# Antibody design against an Anaerolineae HEPN domain-containing protein

Target, a HEPN domain-containing protein from unclassified Anaerolineae (possibly one domain of it): MINIEKHVAYWRDTATKDLQFAERLINRDQEIAYGLFFVHLSLEKAIKAHVCKQTKQIPPRIHNLLALAKLGEVGLSQEQRDYCTKMNLYNIEGRYPDMYFPQPSLEKAQEYLATAKEMITWLLNQL

Starting Fv (heavy-chain residues marked H:, light-chain residues L:, target residues unprefixed, each chain numbered sequentially): VH: QVQLQQSGAELMKPGASVKISCKATGYTFTSYTIAWVKQRPGHGLEWIGEIDPEDGETNYNEKFKGKATFTADTSSNTAYMQLSSLTSEDSAVYYCARVDIRDPDEDYWGQGTTLTVSS VL: DIQMTQTTSSLSASLGDRVTISCRASQDRVFMLNWYQQKPDGTVKLLIYYVARLASGVPSRFSGSGSGTDYSLTISNLEQEDIATYFCQQANRFPFTFGGGTKLEIK

Modelled complex:
């Protein structure tokens, strides 16, 4: 129960892979709904790495980024909390991001992606 | 260890109903969706639908609406699929599976339940 | 509904061979594309998800690729334990749909 370092690495590595996938979806494929779903998912997994490290347990299946940050005792700035609140909207209920949601522009989606890259770098450097 | 244990084989007559169970162990039952899949030779695999055990929310493939009904009992960590008005076309192996597009590495399948419908 | 087609229903190969199993989608950009292995005893296991990402515990001789409407599963250095039926599946859009399967046999 066991190898916490292995589990932290799992969440870190899959967060990185999901962010790369999100970038491909947004920039190459212009799949904005799915791209932002994976932006949120990458943030979720990066914070779950902190939860795993802090609690020495497998993180709970929670998708709210602020709730996860509290569990992981991640000290977020107000700007980071505002961003996470906004990104929580892209944790679309169910498994079908293409439901009837207003999509932001490609430019706005690219802005959210860039912010996620910065935040994930910040999160992972603190592990 | 995550495990999905399904109920045993069923032999049924046309027109009857049957209820197949899927008991979950090794994880928090309410945290994951349970999917149901039908397999007939020559027809491949068909996704019947899914249930979220936390709130009982269901999604059905339109092909199976009226045929399949999902329930979940959180006190016994068991998902159920009831098939009604059985015909020979319902003869198949039925699987339950724990699936999640957010973390597909957590994909686990039951062993399958064979249903035979004959006169 | 998105249709998934595996035109090859059965494939024979020798141990050590490189085998490629094909899957075609009825529309392009199926990026939630999975590959499942079903052993002869009925056991089902996820091999590949998101087109090319290897599931945990799956041997590295398995790989996935594809884009547009055309996707494939490759098994390098075929082993006896790889005798199974392989299904592609899309999870982009409800209802999820599977290919018809490709049964792999050893000569």
């Amino acid at each position: 129960m066991i190898n916490i370092e292995k589990h932290v690495a799992y969440w870190r590595d899959t967060a990185t892979k999901d962010l790369q996938f999100a970038e491909r979806l947004i920039n190459r494929d212009q799949e904005i709904a799915y791209g932002l779903f994976f932006v949120h998912l990458s943030l979720e997994k990066a914070i779950k790495a902190h939860v795993c490290k802090q609690t020495k347990q497998i993180p709970p299946r929670i998708h709210n980024l602020l709730a996860l940050a509290k569990l992981g005792e991640v000290g977020l700035s107000q700007e980071q909390r505002d961003y996470c609140t906004k990104m929580n909207l892209y944790n679309i209920e169910g498994r079908y991001p293409d439901m009837y949601f207003p999509q932001p522009s490609l430019e706005k989606a690219q802005e959210y992606l860039a912010t996620a890259k910065e935040m994930i770098t910040w999160l992972l450097n603190q592990l | 260890q995550v495990q999905l244990q399904q109920s045993g084989a069923e032999l049924m007559k046309p027109g009857a109903s049957v209820k197949i169970s899927c008991k979950a162990t090794g994880y928090t039952f309410t945290s994951y969706t349970i999917a149901w899949v039908k397999q007939r030779p020559g027809h491949g695999l068909e996704w019947i639908g899914e249930i979220d055990p936390e709130d009982g929310e269901t999604n059905y493939n339109e092909k199976f609406k009226g045929k399949a009904t999902f329930t979940a009992d959180t006190s016994s960590n068991t998902a159920y699929m009831q098939l009604s008005s059985l015909t020979s076309e319902d003869s198949a192996v039925y699987y339950c599976a724990r699936v999640d597009i957010r973390d597909p590495d957590e994909d686990y399948w039951g062993q399958g339940t064979t249903l035979t419908v004959s006169s | 509904d998105i249709q998934m087609t595996q035109t090859t229903s059965s494939l024979s190969a020798s141990l050590g061979d490189r085998v490629t199993i094909s899957c075609r989608a009825s529309q392009d950009r199926v990026f939630m594309l999975n590959w499942y292995q079903q052993k002869p005893d009925g056991t089902v296991k996820l091999l590949i998800y998101y087109v090319a990402r290897l599931a945990s515990g799956v041997p590295s001789r398995f790989s996935g690729s594809g884009s547009g409407t055309d996707y494939s599963l490759t098994i390098s250095n075929l082993e006896q334990e790889d005798i199974a039926t392989y299904f592609c599946q899309q999870a982009n859009r409800f209802p999820f749909t599977f290919g018809g399967g490709t049964k792999l046999e050893i000569k």

All structures and binding effects here are computed rather than measured, and could be mistaken.

## The CDR-H3 pocket and the CDR-L1 patch

Round 1 makes H:R102→H + L:A55→V. By the model's reckoning, this variant is a stronger binder than the starting design, and it becomes the incumbent. H:R102, in CDR-H3, lies against F37, L41 and H63 and hydrogen-bonds to N91, but brings its positive charge close to R61. Histidine keeps that packing and the N91 bond without the repulsion, though backbone-mediated bonds to K45 and I92 drop out. Position L:55 in CDR-L2 has no lasting target contact with either side chain. Relief of the charge conflict is the likelier explanation, but the two changes are not tested apart.

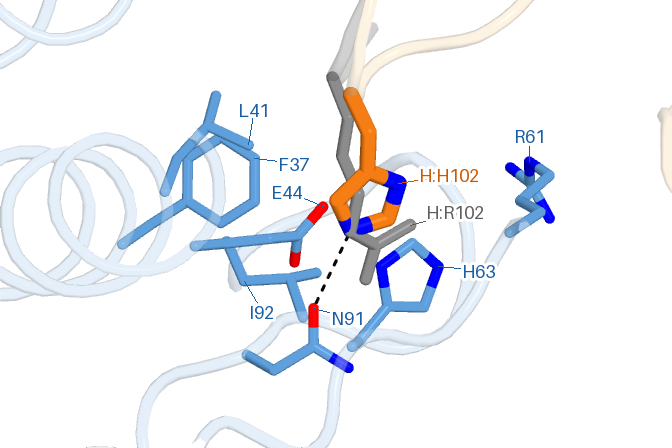
H:R102→H among F37, L41, R61, H63 and N91, with the old side chain gray, the new one orange and target residues blue. Only one of the repeated predictions is pictured each time, with dashes for its possible hydrogen bonds; the description keeps to bonds found in a majority of the models.

Round 2 makes H:V99→T + L:F31→V + L:M32→L. Swapping these in is predicted to leave the antibody a stronger binder, and all three carry forward. In CDR-L1, valine keeps the phenylalanine's hold on the helical residues F21, L25 and Y34 while giving up contact with E31. Leucine sits against Y34 and F38 as methionine does, and H:99 in CDR-H3 only grazes R95 before and after. Compact, branched side chains may fit this hydrophobic patch more snugly. Elsewhere, H:H102 gains the backbone bond to K45, L:N92 settles against Y34, and L:R93 forms a salt bridge with D98, so the benefit may be spread widely.

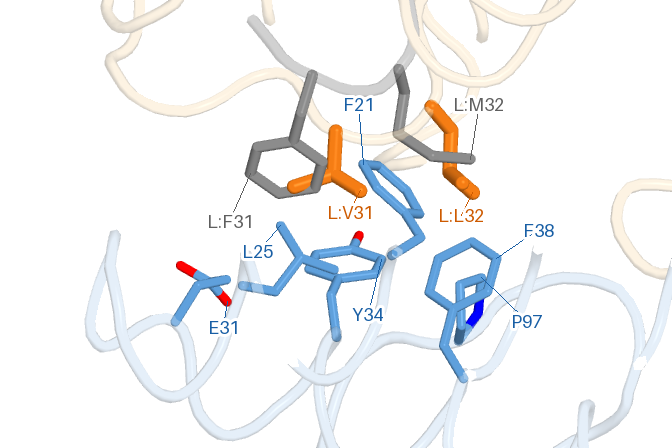
L:F31→V + L:M32→L beside F21, L25, E31, Y34 and F38.

## The rim at R61 and E31

Round 3 makes H:S31→N + H:Y32→W + L:R29→K. Introducing them is expected to leave binding about where it is, so the incumbent stays. In CDR-H1, asparagine turns the serine's glancing contact with R61 into packing and a backbone hydrogen bond, while tryptophan loses most of the tyrosine's contact with it. R61 also gains a bond from H:T33 and switches its salt bridge from H:D100 to H:D52. In CDR-L1, lysine gives up the arginine's salt bridge with E31 and bonds to the backbone of D29. The gains and losses appear to cancel.

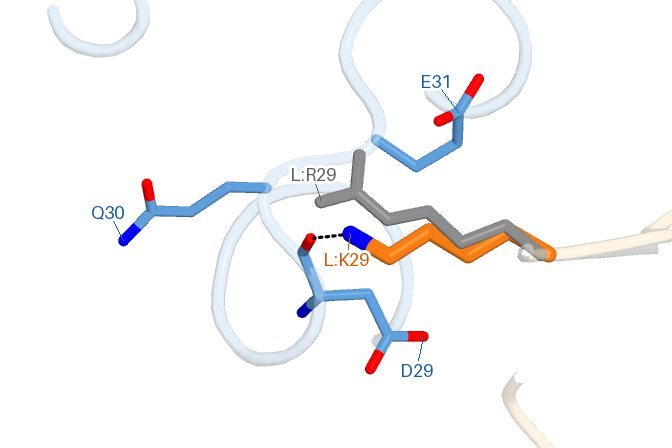
L:R29→K near D29, Q30 and E31.

## CDR-H3 and the neighboring helices

Round 4 makes H:Y32→W + H:H102→W + L:V31→R. The predicted binding call is a large loss, with no reliable placement of the antibody, and the incumbent stands. New contacts cannot be read, so any explanation rests on the old ones. Tryptophan may be too bulky for the histidine's space among F37, L41 and H63, and arginine puts a charge where valine meets F21, L25 and Y34. H:Y32→W, beside R61, is less suspect because round 3 tolerates it.

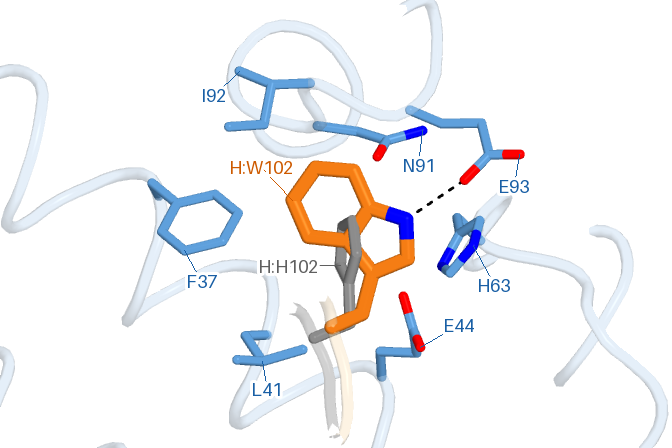
H:H102→W among F37, L41, H63 and N91.

Round 5 makes H:H102→R + H:D105→E + L:V31→F. The model reckons this variant a weaker binder than the incumbent, and it is dropped. Two of the changes restore starting residues. Arginine keeps the pocket contacts but again approaches R61, and phenylalanine now touches E31 while losing F21. In CDR-H3, the longer glutamate scarcely meets Y10, which the aspartate rests against. An unfavorable approach of L:R53 to K45 disappears, evidently without making up the difference. The result agrees with rounds 1 and 2, although H:D105→E could share the blame.

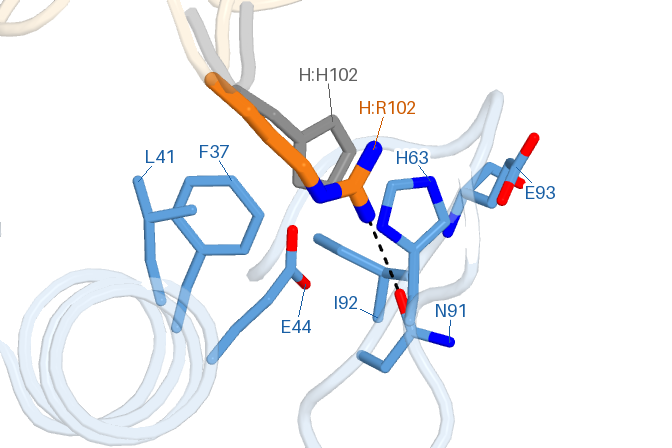
H:H102→R among F37, L41, H63 and N91.

Round 6 makes H:T99→E + H:D105→M + L:R53→Y. Swapping these in leaves a far weaker predicted binder with no dependable docked structure, and none is kept. L:R53, in CDR-L2, lies along K17, bonds to its backbone and pairs with D18. Tyrosine would avoid the arginine's repulsion with K45 but cannot form the salt bridge. The other changes replace the aspartate against Y10 and add a charge where threonine only brushes R95. Loss of the D18 pairing is one plausible cause.

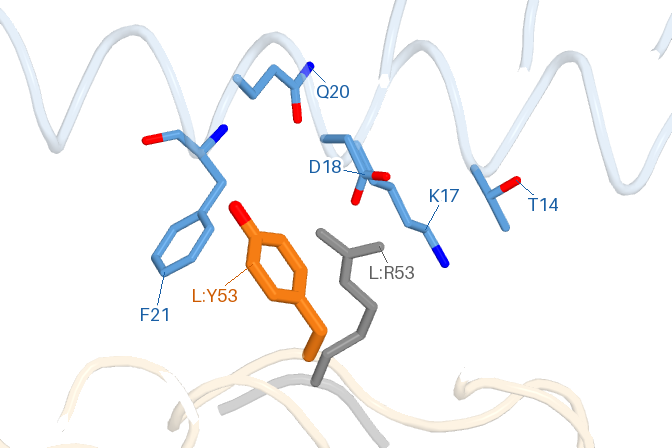
L:R53→Y near K17, D18 and F21.

Round 7 makes H:I101→Y + H:H102→K + L:R53→W. Introducing them is predicted to lower binding sharply, the complex is too uncertain to interpret, and the incumbent remains. Tyrosine adds bulk to CDR-H3 where isoleucine rests on R95. Lysine returns a positive charge to the pocket near R61, and tryptophan again removes the partner of D18. Since arginine at H:102 still docks, charge at that position seems unlikely to explain the whole loss.

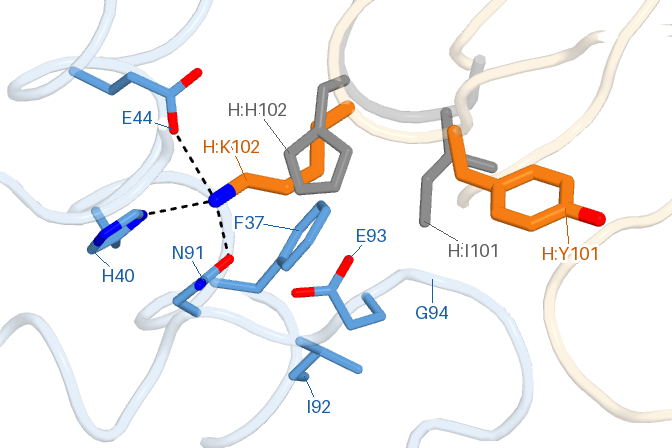
H:H102→K + H:I101→Y near F37, N91, I92 and E93.

Round 8 makes H:D100→R + H:H102→L + L:V31→T. The computed call is a large loss, without a trustworthy binding mode, so the variant is set aside. H:D100 forms the incumbent's salt bridge with R61, and reversing its charge would turn attraction into repulsion. Leucine cannot reproduce the histidine's side-chain bond to N91. Threonine matches valine in shape but brings a hydroxyl to the hydrophobic patch. Any of these could contribute.

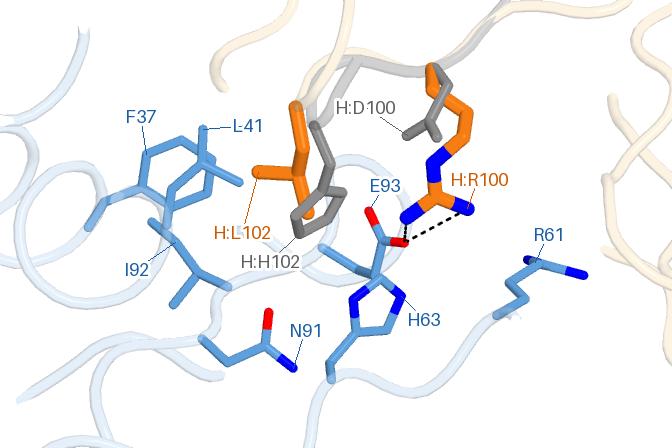
H:H102→L + H:D100→R near F37, L41, R61, H63 and N91.

## The aromatic contacts at F21, F38 and Y96

Round 9 makes L:Y50→V + L:F94→I. By the model's reckoning, this variant binds far more weakly and has no well-defined position on the target, so the incumbent holds. L:Y50 in CDR-L2 spans F21 and F38, while L:F94 in CDR-L3 lies against Y96 and bonds to it through backbone. Both replacements are hydrophobic but smaller and without a ring, which suggests that at least one site needs the reach or flat face of an aromatic residue.

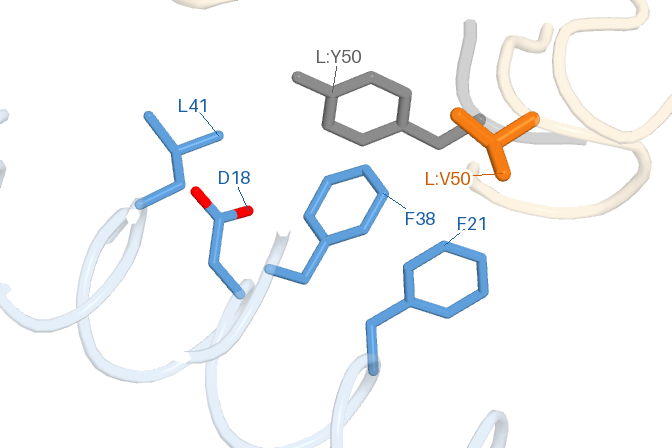
L:Y50→V beside F21, F38 and L41.

## The basic loop residues R61 and R95

Round 10 makes H:S31→L + H:E50→W. Swapping in this pair is expected to leave a much weaker binder, no credible complex emerges, and neither change is kept. H:E50 in CDR-H2 forms a salt bridge with R95, and tryptophan both removes that charge and demands more room. H:S31 only skims R61, and asparagine is tolerated there in round 3. That makes H:E50→W the stronger suspect, though leucine may also suit the polar rim poorly.

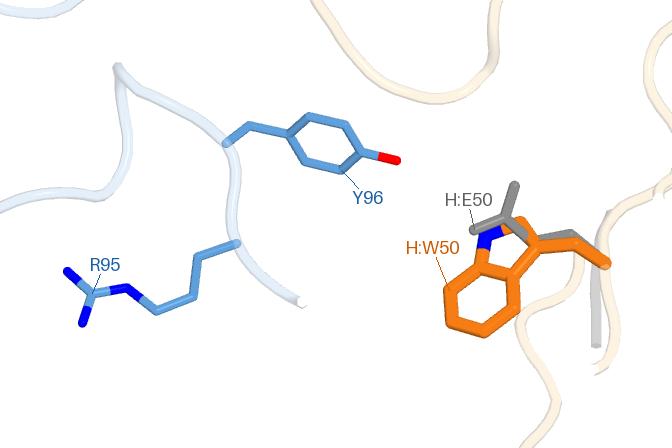
H:E50→W beside R95 and Y96.

Round 11 makes H:Y32→W + H:T33→D + H:E106→G. Introducing them is predicted to raise binding, and the variant becomes the incumbent. In CDR-H1, the threonine at H:33 hardly reaches R95, whereas aspartate forms a salt bridge with R61. H:D52 also pairs with R61, H:T30 adds a backbone bond to it, and the H:D100 bridge is lost. Tryptophan again makes less contact with R61 than tyrosine, and H:106 in CDR-H3 has no persistent contact either way. Round 3 shows the same handover from H:D100 to H:D52 with no predicted gain, which points to the added aspartate, although an indirect effect of the glycine cannot be excluded.

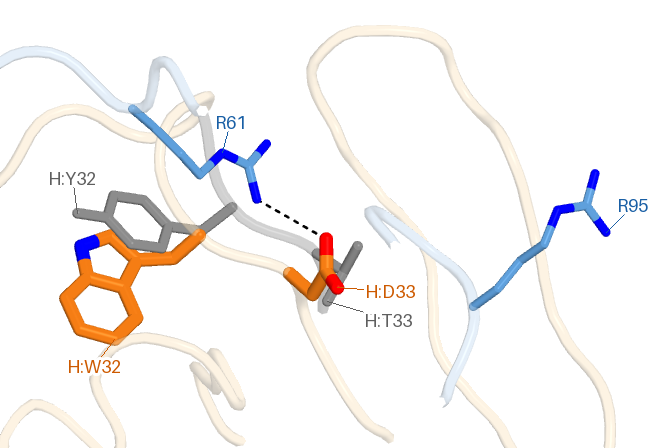
H:T33→D + H:Y32→W near R61 and R95.

## The light-chain contacts at Y34, E31 and D18

Round 12 makes H:S31→W + L:R29→I + L:N92→F. The predicted call is a large loss, the antibody cannot be placed with confidence, and the incumbent stays. All three changes put hydrophobic residues at polar contacts. H:S31 now has a backbone bond to R61, L:R29 bonds to the D29 backbone and pairs with E31, and L:N92 in CDR-L3 both hydrogen-bonds to Y34 and nestles against it. Phenylalanine would lose the asparagine's side-chain bond, and either new ring might crowd its site.

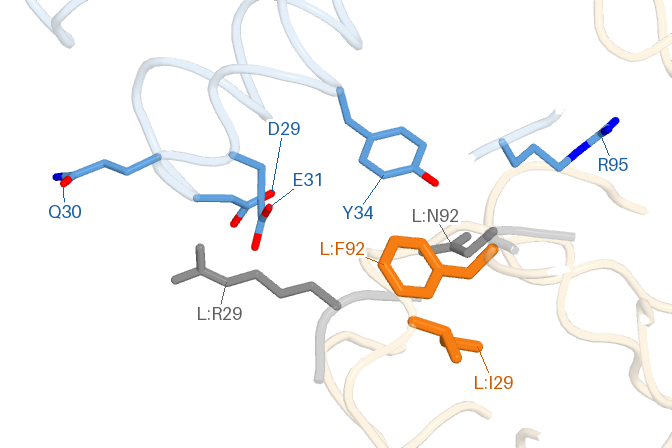
L:N92→F + L:R29→I near D29, E31, Y34 and R95.

Round 13 makes H:E54→D + L:R29→Y. The model reckons this variant about as good a binder as the incumbent, which is retained. Tyrosine trades the arginine's polar bonds for packing against D29 and E31. In CDR-H2, shortening H:E54 removes an already marginal contact with R61. Elsewhere, H:I101 meets E93 and H:S31 loses its bond to R61. Together with round 3, this suggests that the E31 salt bridge is replaceable, so its removal alone probably does not explain round 12.

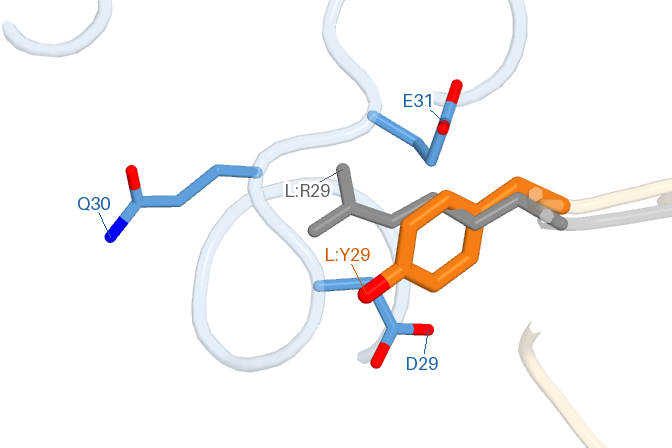
L:R29→Y beside D29, Q30 and E31.

Round 14 makes L:R53→L + L:F96→L. Swapping these in leaves a far weaker predicted binder, and both are discarded. Here the contacts remain readable. Leucine at L:53 loses the K17 packing and the D18 salt bridge, retaining only a faint touch on D18. Position L:96 in CDR-L3 is peripheral throughout, grazing Y96 before and R95 after. Elsewhere, backbone bonds from H:T30 to R61, L:R29 to D29 and L:N92 to Y34 vanish, while H:I101 gains packing against R95 and L:R29 against E31. Losing the arginine is the likeliest cause, in line with rounds 6 and 7, though L:F96 may also support the neighboring loops.

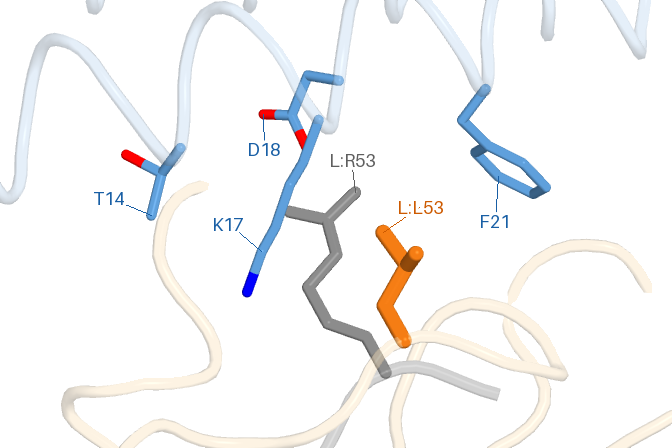
L:R53→L near K17, D18 and F21.

## What the target wants

The best design comes from round 11 and is predicted to bind far better than the start, with a confidently modelled interface. It carries H:Y32→W + H:T33→D + H:V99→T + H:R102→H + H:E106→G + L:F31→V + L:M32→L + L:A55→V.

Its sequence: VH: QVQLQQSGAELMKPGASVKISCKATGYTFTSWDIAWVKQRPGHGLEWIGEIDPEDGETNYNEKFKGKATFTADTSSNTAYMQLSSLTSEDSAVYYCARTDIHDPDGDYWGQGTTLTVSS VL: DIQMTQTTSSLSASLGDRVTISCRASQDRVVLLNWYQQKPDGTVKLLIYYVARLVSGVPSRFSGSGSGTDYSLTISNLEQEDIATYFCQQANRFPFTFGGGTKLEIK

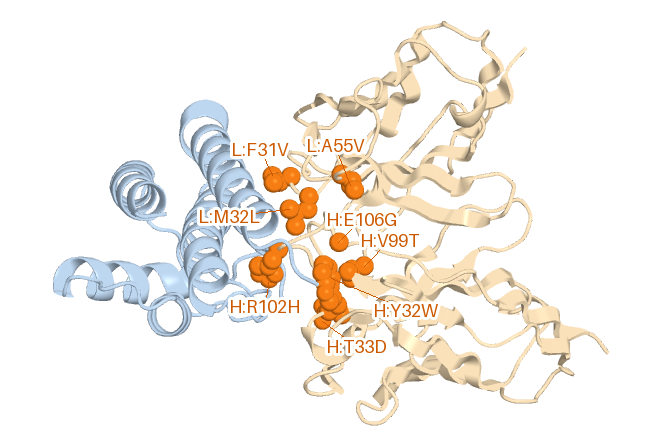
The whole final complex, with the target pale blue, the binder pale orange and side chains that differ from the start as orange spheres.

The predictions favor a hydrophobic center with matched charges around it, though every round combines changes and each preference is an inference. The helical patch of F21, L25, Y34 and F38 suits compact aliphatic residues at L:31 and L:32, an aromatic at L:50 and a hydrogen-bonding asparagine at L:92. The pocket formed by F37, L41, H63 and N91 favors histidine at H:102, which can pack and hydrogen-bond without a full positive charge.

Around that center, R61 favors acidic partners, here H:D33 and H:D52. D18 favors arginine at L:53, even with K45 nearby. L:R93 pairs with D98, L:F94 covers Y96, and H:D103 and H:D105 meet Y10. L:29 is more forgiving, accepting lysine or tyrosine in variants with little predicted change.

The predictions argue against positive charge near R61, polar or charged residues at L:31, replacing L:R53, and removing the rings at L:50 and L:94 together. Bulky hydrophobic residues at H:31, H:50, L:92 or H:102 also appear only in variants predicted to bind far more weakly.